Researcher: The target is the D-alanyl carrier protein from Lactobacillaceae.

Target sequence: MDTKTVVLNILEDLSGEDLSSNLDTELFDSAILDSMDTVQLVLELEEQLDVQIPVSEFNREDWKTPQLIINQVESLK

Starting antibody Fv: VH: QVQLQESGPGLVKPSETLSLTCTVSGYSGVDRYGYNWIRQPFGKGLEWMGYINKLGRTHFNPSLKNRVTISRDTSKNQFSLKLSSVTAADTAVYYCARDGGGIGMAYWGQGTTVTVSS VL: DIQMTQSPSSLSASVGDRVTITCRASQDIRFWLNWYQQKPGKAPKLLIYYASDLASGVPSRFSGSGSGTDYTFTISSLQPEDIATYFCQQEYAFPVTFGGGTKLEIK

Predicted starting complex, target first:
């Protein structure tokens, strides 16, 4: 599966929301994801997409929407 | 503003089931956030008991040996704790707390004391 | 389970002192480390999350740092109202675990 599909599936699994029509939705300030979801998100992205997310590169401003997450993961491949 | 309030009996007999409820008010809901139960014996540290996420999925502390059940009632905006087969070692202050949008447990109830005694 | 070893267990310091408390995790927790303040008879209050970010309304004299397994909480200039017990807490993996606490007293 492509990166976009995998990211959206993970986000739906964690949040219960289908975000495929809302890629610019803010995930953290809206509470779509909570702190435990954030940890699970990072772990699932690393496992399912075979990427390593350096701790110094993870910050909520650069990861706060589905589109930003897709972009960040693509840049790590 | 989010407020959490624990409620339930303050005294439970050994071998019985401890049952507590956390009522959530403000712009928050048990189907919109994840929630935790934490306990603290008097003068001691904090022990995480379990968590229920916005989808109703649960995680429990294995140290509690499957004695813990966490559930929710979205119509009453409440979530509940059951701890079975209690002993005096379960005497503690019990807190409910919300995960706050990626900032840890920012919202806590005031706590309720439960004493396990004959 | 990830064990959190917090030190010291108690600490006595004077107003104006720099206070440092440490937590060591039994494995890498990738900055998923929070610090709480608890005053007697009260629920814990979140001070620091994600190792170094201040929670809303928390004075700037409180700070956090660290990485991997080793994390530090600092009060740059101790105030009388800072008398409390302080806890670290990891949320990198279930079960969520807390440090044993540091009871801070004013001399």
């Amino acid at each position: 599966m492509d990166t976009k599909t995998v990211v959206l599936n993970i986000l739906e699994d964690l949040s219960g929301e289908d975000l495929s029509s809302n890629l610019d939705t803010e995930l953290f300030d809206s509470a779509i994801l909570d702190s435990m979801d954030t940890v699970q998100l990072v772990l699932e992205l690393e496992e399912q997409l075979d990427v390593q997310i350096p701790v110094s590169e993870f910050n909520r401003e650069d990861w706060k929407t589905p589109q930003l997450i897709i972009n960040q993961v693509e840049s790590l491949k | 503003q989010v407020q959490l309030q624990e409620s339930g009996p303050g005294l439970v007999k050994p071998s019985e089931t401890l049952s507590l409820t956390c009522t959530v008010s403000g712009y928050s809901g048990v189907d919109r956030y994840g929630y935790n139960w934490i306990r603290q014996p008097f003068g001691k540290g904090l022990e995480w008991m379990g968590y229920i996420n916005k989808l109703g999925r649960t995680h429990f502390n294995p140290s509690l040996k499957n004695r813990v059940t966490i559930s929710r009632d979205t119509s009453k905006n409440q979530f509940s704790l059951k701890l079975s087969s209690v002993t005096a070692a379960d005497t503690a202050v019990y807190y409910c707390a919300r995960d706050g949008g990626g900032i840890g447990m920012a919202y806590w109830g005031q706590g309720t004391t439960v004493t396990v005694s004959s | 389970d990830i064990q959190m070893t917090q030190s010291p267990s108690s600490l006595s310091a004077s107003v104006g002192d720099r206070v440092t408390i440490t937590c060591r995790a039994s494995q890498d927790i990738r900055f998923w480390l929070n610090w709480y303040q608890q005053k007697p008879g009260k629920a814990p209050k979140l001070l620091i999350y994600y190792a170094s970010d201040l929670a809303s309304g928390v004075p700037s004299r409180f700070s956090g740092s660290g990485s991997g397994t080793d994390y530090t909480f600092t009060i740059s200039s101790l105030q009388p109202e800072d008398i409390a017990t302080y806890f670290c807490q990891q949320e990198y993996a279930f079960p969520v675990t807390f440090g044993g606490g540091t009871k801070l007293e004013i001399k």

Modeller: All structures and mutation effects here are computed predictions, not measurements.

Researcher: I number each chain sequentially, with H: for heavy, L: for light and no prefix for the target. Characterise the effect of L:W32S + L:Y92I. In CDR-L1, L:Trp32 rests against Thr38, Val39 and Phe58, while L:Tyr92 in CDR-L3 meets Leu43.

Modeller: Unfavourable: predicted binding suffers, and the mutant cannot be placed reliably. Smaller side chains probably cover this largely nonpolar patch less well, though either mutation could be responsible. The starting design remains the current lead.

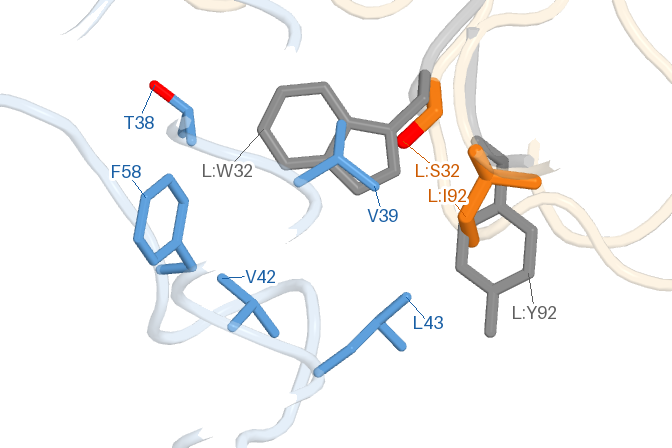
L:W32S + L:Y92I overlaid on the earlier pose near Thr38, Val39, Leu43 and Phe58, with old side chains gray, new ones orange and target residues blue. Here and below, any dashes link polar atoms that lie close in one sampled model; the text follows the consensus of the predictions, so the two can differ.

Researcher: H:Ile103 in CDR-H3 only grazes Ser35 and Arg60. Does H:I103D tend to improve or spoil binding?

Modeller: It seems to do neither in the prediction, so it is not kept. The aspartate lies near the similarly charged Asp29. Elsewhere, H:Lys54 gains a hydrogen bond to the Ser15 backbone and L:Tyr50 meets Arg60, perhaps offsetting that repulsion.

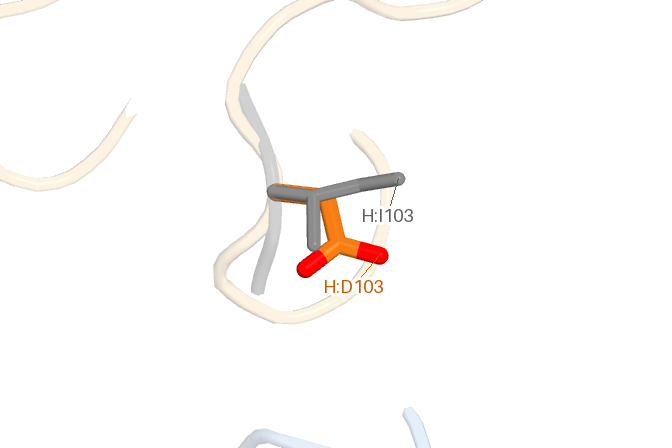
H:I103D, with the old binder overlaid on the new pose and no target residue close enough to draw.

Researcher: H:Gly34 in CDR-H1 hardly reaches the target's Asp34. If I introduce H:G34R, does binding go down?

Modeller: Yes, predicted binding drops, with no dependable pose. Arginine could complement the aspartate's charge, but may be too bulky here.

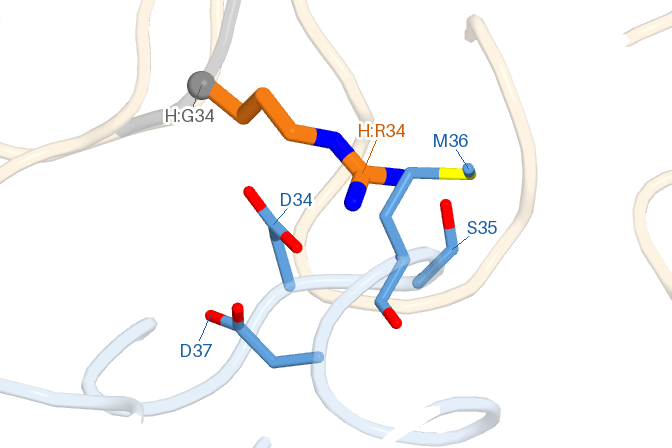
H:G34R overlaid on the earlier pose, beside target Asp34, Ser35, Met36 and Asp37.

Researcher: H:Asp99 in CDR-H3 hydrogen-bonds to Ser35 and touches Asp34 despite their like charges. L:Tyr50 in CDR-L2 lies against Phe58. What is the effect of H:D99R + L:Y50D?

Modeller: Unfavourable: modelled binding suffers, and the placement is uncertain. Losing the serine's partner or the aromatic cover on Phe58 may outweigh any relief of charge repulsion.

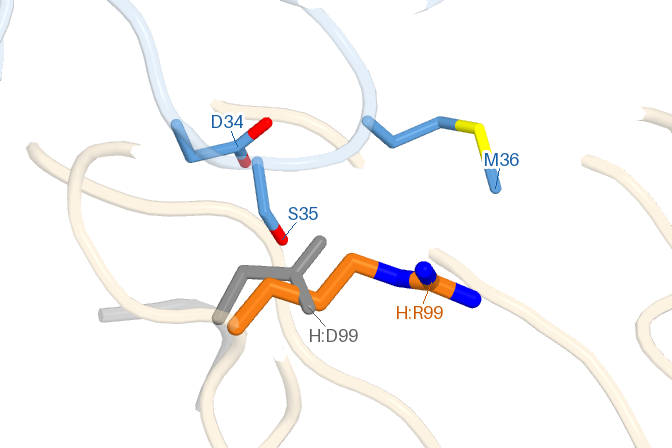
H:D99R with target Asp34, Ser35 and Met36.

Researcher: L:Glu91 in CDR-L3 also hydrogen-bonds to Ser35. Does L:E91V help or harm binding?

Modeller: It is predicted to do neither, and glutamate stays. Valine loses that bond and just brushes Met36 and Val39. Meanwhile H:Asp99 settles against Ser35 and bonds to its backbone, which may compensate.

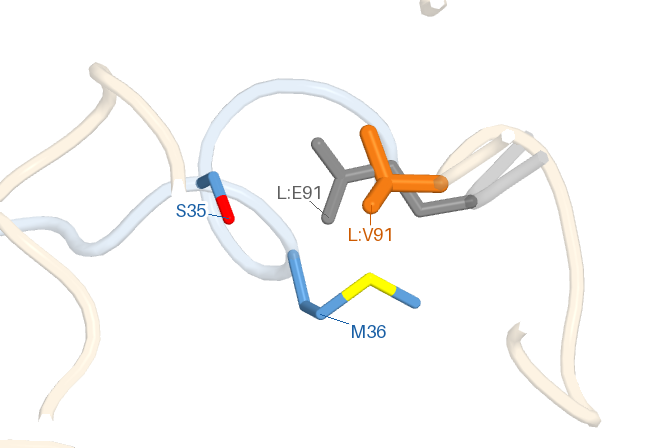
L:E91V with target Ser35 and Met36.

Researcher: H:Lys54 in CDR-H2 touches Ser15 and hydrogen-bonds to the Ile32 backbone. L:Phe31 in CDR-L1 sits against Val55. With H:K54L + L:F31V, does binding fall?

Modeller: Yes, it is expected to fall, and no clear arrangement emerges. Leucine's side chain cannot donate lysine's hydrogen bond, a plausible cause, although the valine's share is unknown.

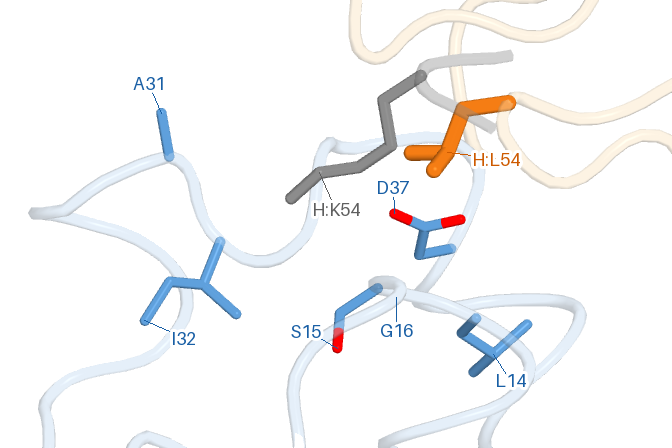
H:K54L with target residues including Ser15, Ile32 and Asp37.

Researcher: Characterise H:K54R alone, replacing the same lysine beside Ser15 and Ile32.

Modeller: Unfavourable: computed binding suffers, leaving the new contacts unresolved. Positive charge alone appears insufficient. Lysine's compact amino tip may fit against the target backbone better than arginine's broad, flat group.

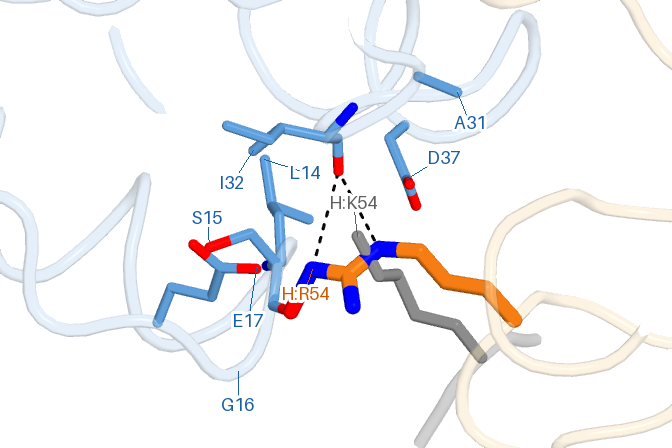
H:K54R with target residues including Ser15, Glu17, Ile32 and Asp37.

Researcher: The backbone of H:Gly102 in CDR-H3 hydrogen-bonds to Arg60. L:Arg30 in CDR-L1 forms a salt bridge with Glu46 and touches Val55. Does H:G102Y + L:R30E tend to improve or spoil binding?

Modeller: It tends to spoil predicted binding, with no trustworthy pose. Glutamate may repel Glu46, tyrosine may crowd the loop, or both.

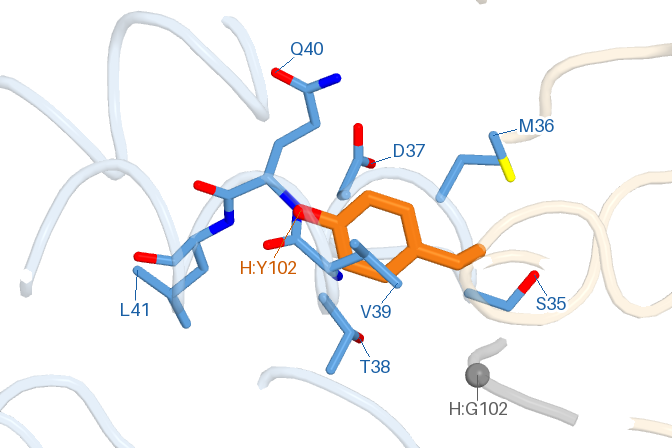
H:G102Y overlaid on the earlier pose, with target residues Ser35 through Leu41.

Researcher: If I introduce L:R30N + L:W32M, replacing the arginine at Glu46 and the tryptophan over Thr38, Val39 and Phe58, does binding go down?

Modeller: Yes, it drops in the prediction, and the geometry is unclear. Asparagine has no charge for a salt bridge, and methionine, though hydrophobic, lacks tryptophan's broad face. Either loss could matter.

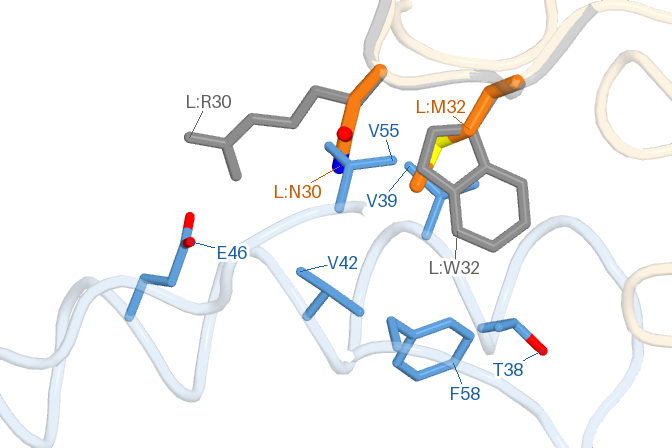
L:R30N + L:W32M overlaid on the earlier pose, near target Thr38, Val39, Glu46, Val55 and Phe58.

Researcher: What is the effect of L:R30L, changing only the arginine that meets Glu46 and Val55?

Modeller: Unfavourable: predicted binding suffers. There is no settled pose to inspect, but this mutant isolates the arginine. Leucine could in principle still touch Val55, so charge and reach are probably what it lacks.

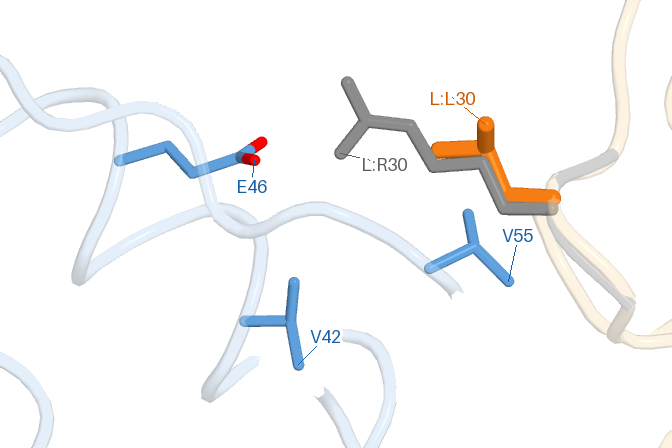
L:R30L overlaid on the earlier pose, with target Val42, Glu46 and Val55.

Researcher: L:Phe94 in CDR-L3 contacts Met36, and L:Trp32 covers the patch around Val39. Is L:W32I + L:F94I likely to improve or spoil binding?

Modeller: It is predicted to spoil it, and the docking is ambiguous. Branched aliphatic side chains may substitute poorly for flat rings. Each mutant lacking L:Trp32 so far fares worse, though always with a second mutation present.

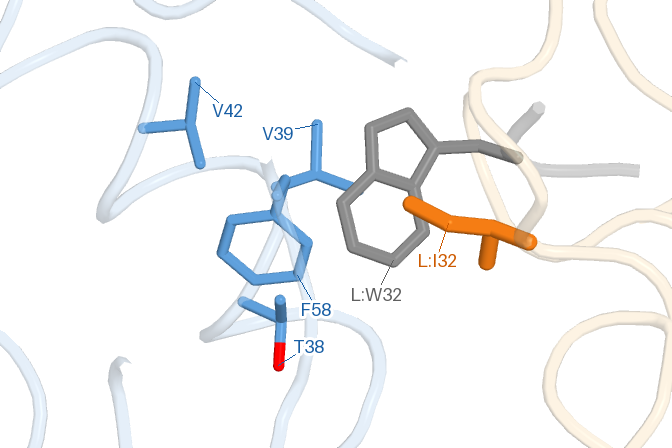
L:W32I with target Thr38, Val39, Val42 and Phe58.

Researcher: H:Asp99 bonds to Ser35 while sitting beside the negative Asp34. Does binding go down with H:D99S?

Modeller: Yes, modelled binding drops, without a reliable placement. Since serine removes the like charge without adding bulk, aspartate's hydrogen bonding to Ser35 probably matters more than the repulsion.

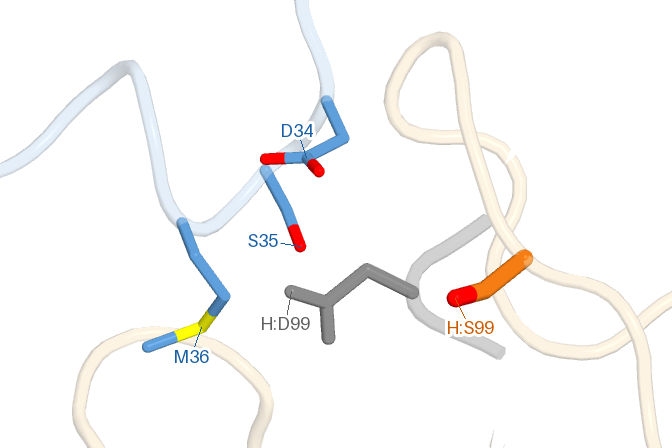
H:D99S with target Asp34, Ser35 and Met36.

Researcher: Characterise H:G34Q + L:F31G. The glycine scarcely meets the target's Asp34, and the phenylalanine leans on Val55.

Modeller: Favourable: predicted binding improves, and this mutant becomes the current lead. H:Gln34 sits against Asp34, L:Gly31 only skims Val55, and H:Ile103 now rests on Arg60. The like-charge approach of H:Asp99 to Asp34 disappears, as do the H:Tyr51 hydrogen bond to Asp34 and the H:Lys54 packing against Ser15. The interface may be settling into a better fit, but neither mutation can take the credit alone.

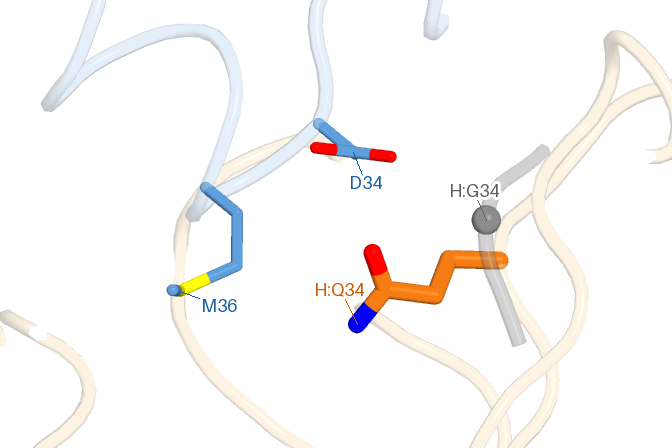
H:G34Q with target Asp34 and Met36.

Researcher: In that lead, H:Leu55 in CDR-H2 lies against Ser15 and Gly16, and L:Phe94 against Met36. Does H:L55P + L:F94R tend to improve or spoil binding?

Modeller: It spoils predicted binding badly, and no convincing complex emerges. Proline may distort the loop, while arginine brings a charge to a nonpolar methionine contact. The current lead stands.

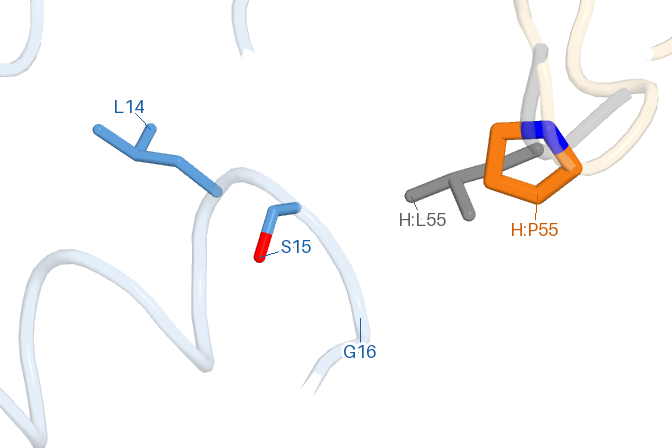
H:L55P overlaid on the earlier pose, with target Leu14, Ser15 and Gly16.

Researcher: H:Arg57 in CDR-H2 lightly touches Asp13 and Leu14, and H:Ile103 rests on Arg60. If I introduce H:R57W + H:I103V, does binding fall?

Modeller: Yes, computed binding falls sharply, and the pose is undetermined. Tryptophan removes a positive charge near Asp13, and valine may reach Arg60 less well. Still, aspartate is tolerated at H:103 in the starting design, and these contacts do not readily explain so large a loss.

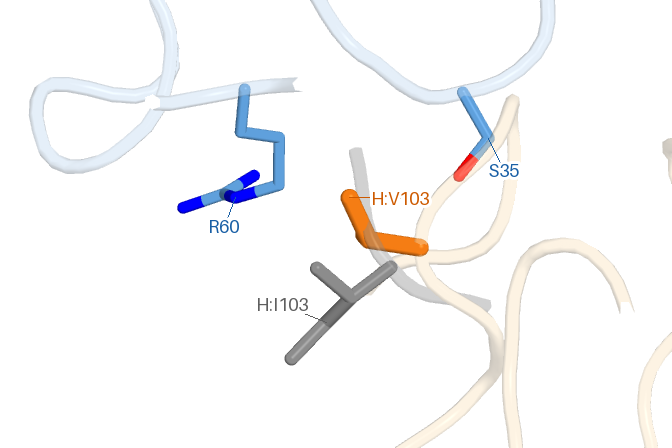
H:I103V overlaid on the earlier pose, with target Ser35 and Arg60.

Researcher: The framework residue L:Tyr49 lies against Arg60, and L:Tyr92 now meets Val39 and Leu43. What is the effect of L:Y49E + L:Y92A?

Modeller: Strongly unfavourable: predicted binding suffers greatly, and new contacts cannot be assigned. Glutamate might attract Arg60, but that apparently cannot make up for stripping aromatic surface from both sites.

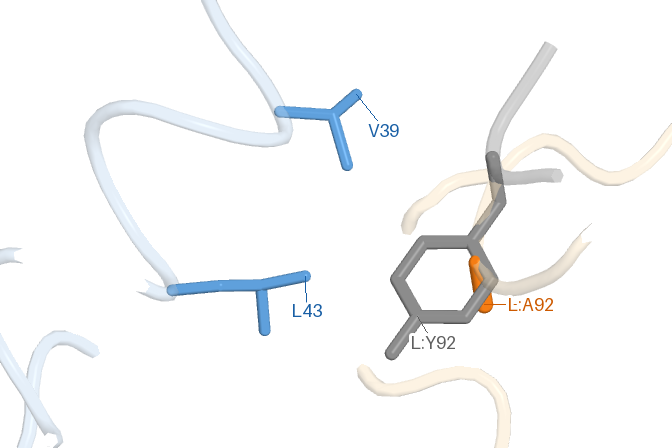
L:Y92A with target Val39 and Leu43.

Researcher: In the current lead, H:Gly102 makes only glancing contact with Leu33, Asp34, Ser35 and Arg60. Does H:G102A tend to improve or spoil binding?

Modeller: It tends to improve predicted binding, and joins the current lead. H:Ala102 fits against Phe28. Its methyl group probably fills a small nonpolar space where tyrosine might be too large, and it may also steady the loop.

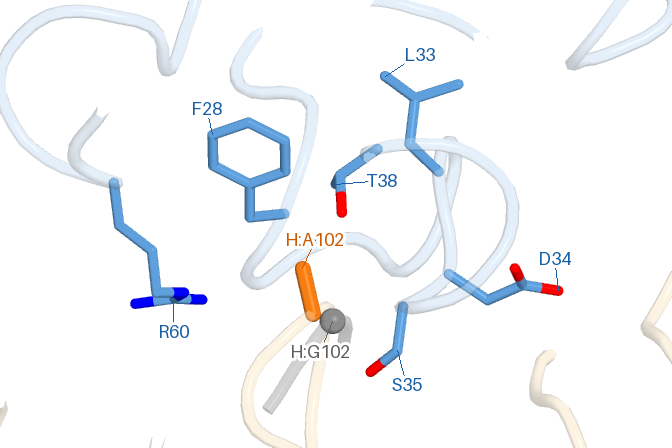
H:G102A with target Phe28, Leu33, Asp34, Ser35, Thr38 and Arg60.

Researcher: H:Gln34 sits against the target's Asp34, while L:Val96 in CDR-L3 has no consistent target contact in this lead. With H:Q34A + L:V96L, does binding go down?

Modeller: No, predicted binding goes up, and both mutations are kept. H:Ala34 still touches Asp34, and L:Leu96 reaches Met36. H:Tyr51 regains its hydrogen bond to Asp34, and L:Glu91 presses against Ser35. Leucine's extra length may improve the hydrophobic fit while alanine leaves its neighbours room, but their contributions cannot be separated.

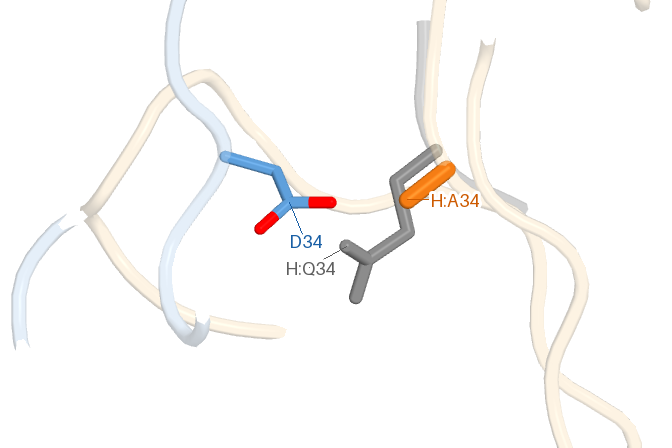
H:Q34A with target Asp34.

Researcher: Which design is best overall?

Modeller: That mutant, which differs from the start by H:G34A + H:G102A + L:F31G + L:V96L. Its predicted binding is far better than the starting design's, and its interface is modelled with confidence.

Final sequence: VH: QVQLQESGPGLVKPSETLSLTCTVSGYSGVDRYAYNWIRQPFGKGLEWMGYINKLGRTHFNPSLKNRVTISRDTSKNQFSLKLSSVTAADTAVYYCARDGGAIGMAYWGQGTTVTVSS VL: DIQMTQSPSSLSASVGDRVTITCRASQDIRGWLNWYQQKPGKAPKLLIYYASDLASGVPSRFSGSGSGTDYTFTISSLQPEDIATYFCQQEYAFPLTFGGGTKLEIK

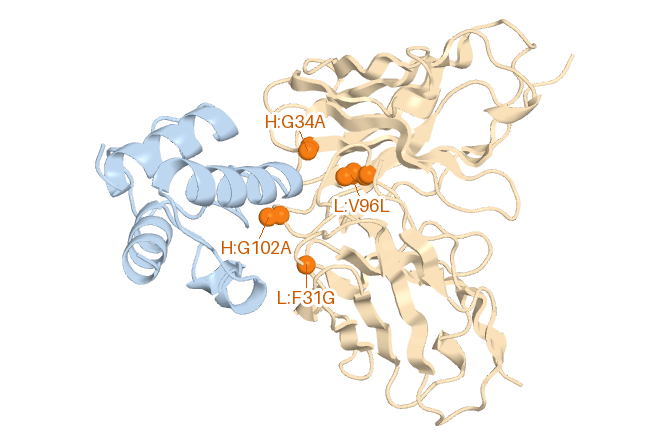
The whole final complex, with the target pale blue, the binder pale orange and side chains that differ from the start as orange spheres.

Researcher: What does this target want from a binder?

Modeller: The predictions favour a close fit around Asp34, Ser35 and Met36. Aspartate at H:99 hydrogen-bonds to Ser35, helped by the CDR-H3 backbone, and H:Tyr51 bonds to Asp34. Alanine at H:102 meets Phe28, the only improvement traced to a single mutation. Alanine at H:34, leucine at L:96 and glycine at L:31 are favoured too, but only as members of pairs.

Around that centre, the predictions favour lysine at H:54, which in the final model bonds to the Ile32 backbone and pairs with Glu17, and arginine at L:30, which pairs with Glu46. They also favour keeping the aromatic cover: L:Trp32 and L:Tyr92 around Val39, L:Phe94 on Met36, L:Tyr50 on Phe58 and L:Tyr49 on Arg60. That evidence comes from paired mutations, as does the case for keeping H:Leu55 and H:Arg57. L:91 and H:103 each tolerate a substitution in the starting design, without gain.

The predictions argue against arginine at H:34 and possibly a large ring at H:102, against shrinking those aromatic side chains, and against replacing H:Asp99, H:Lys54 or L:Arg30, even where the swap preserves a charge or removes an apparent repulsion.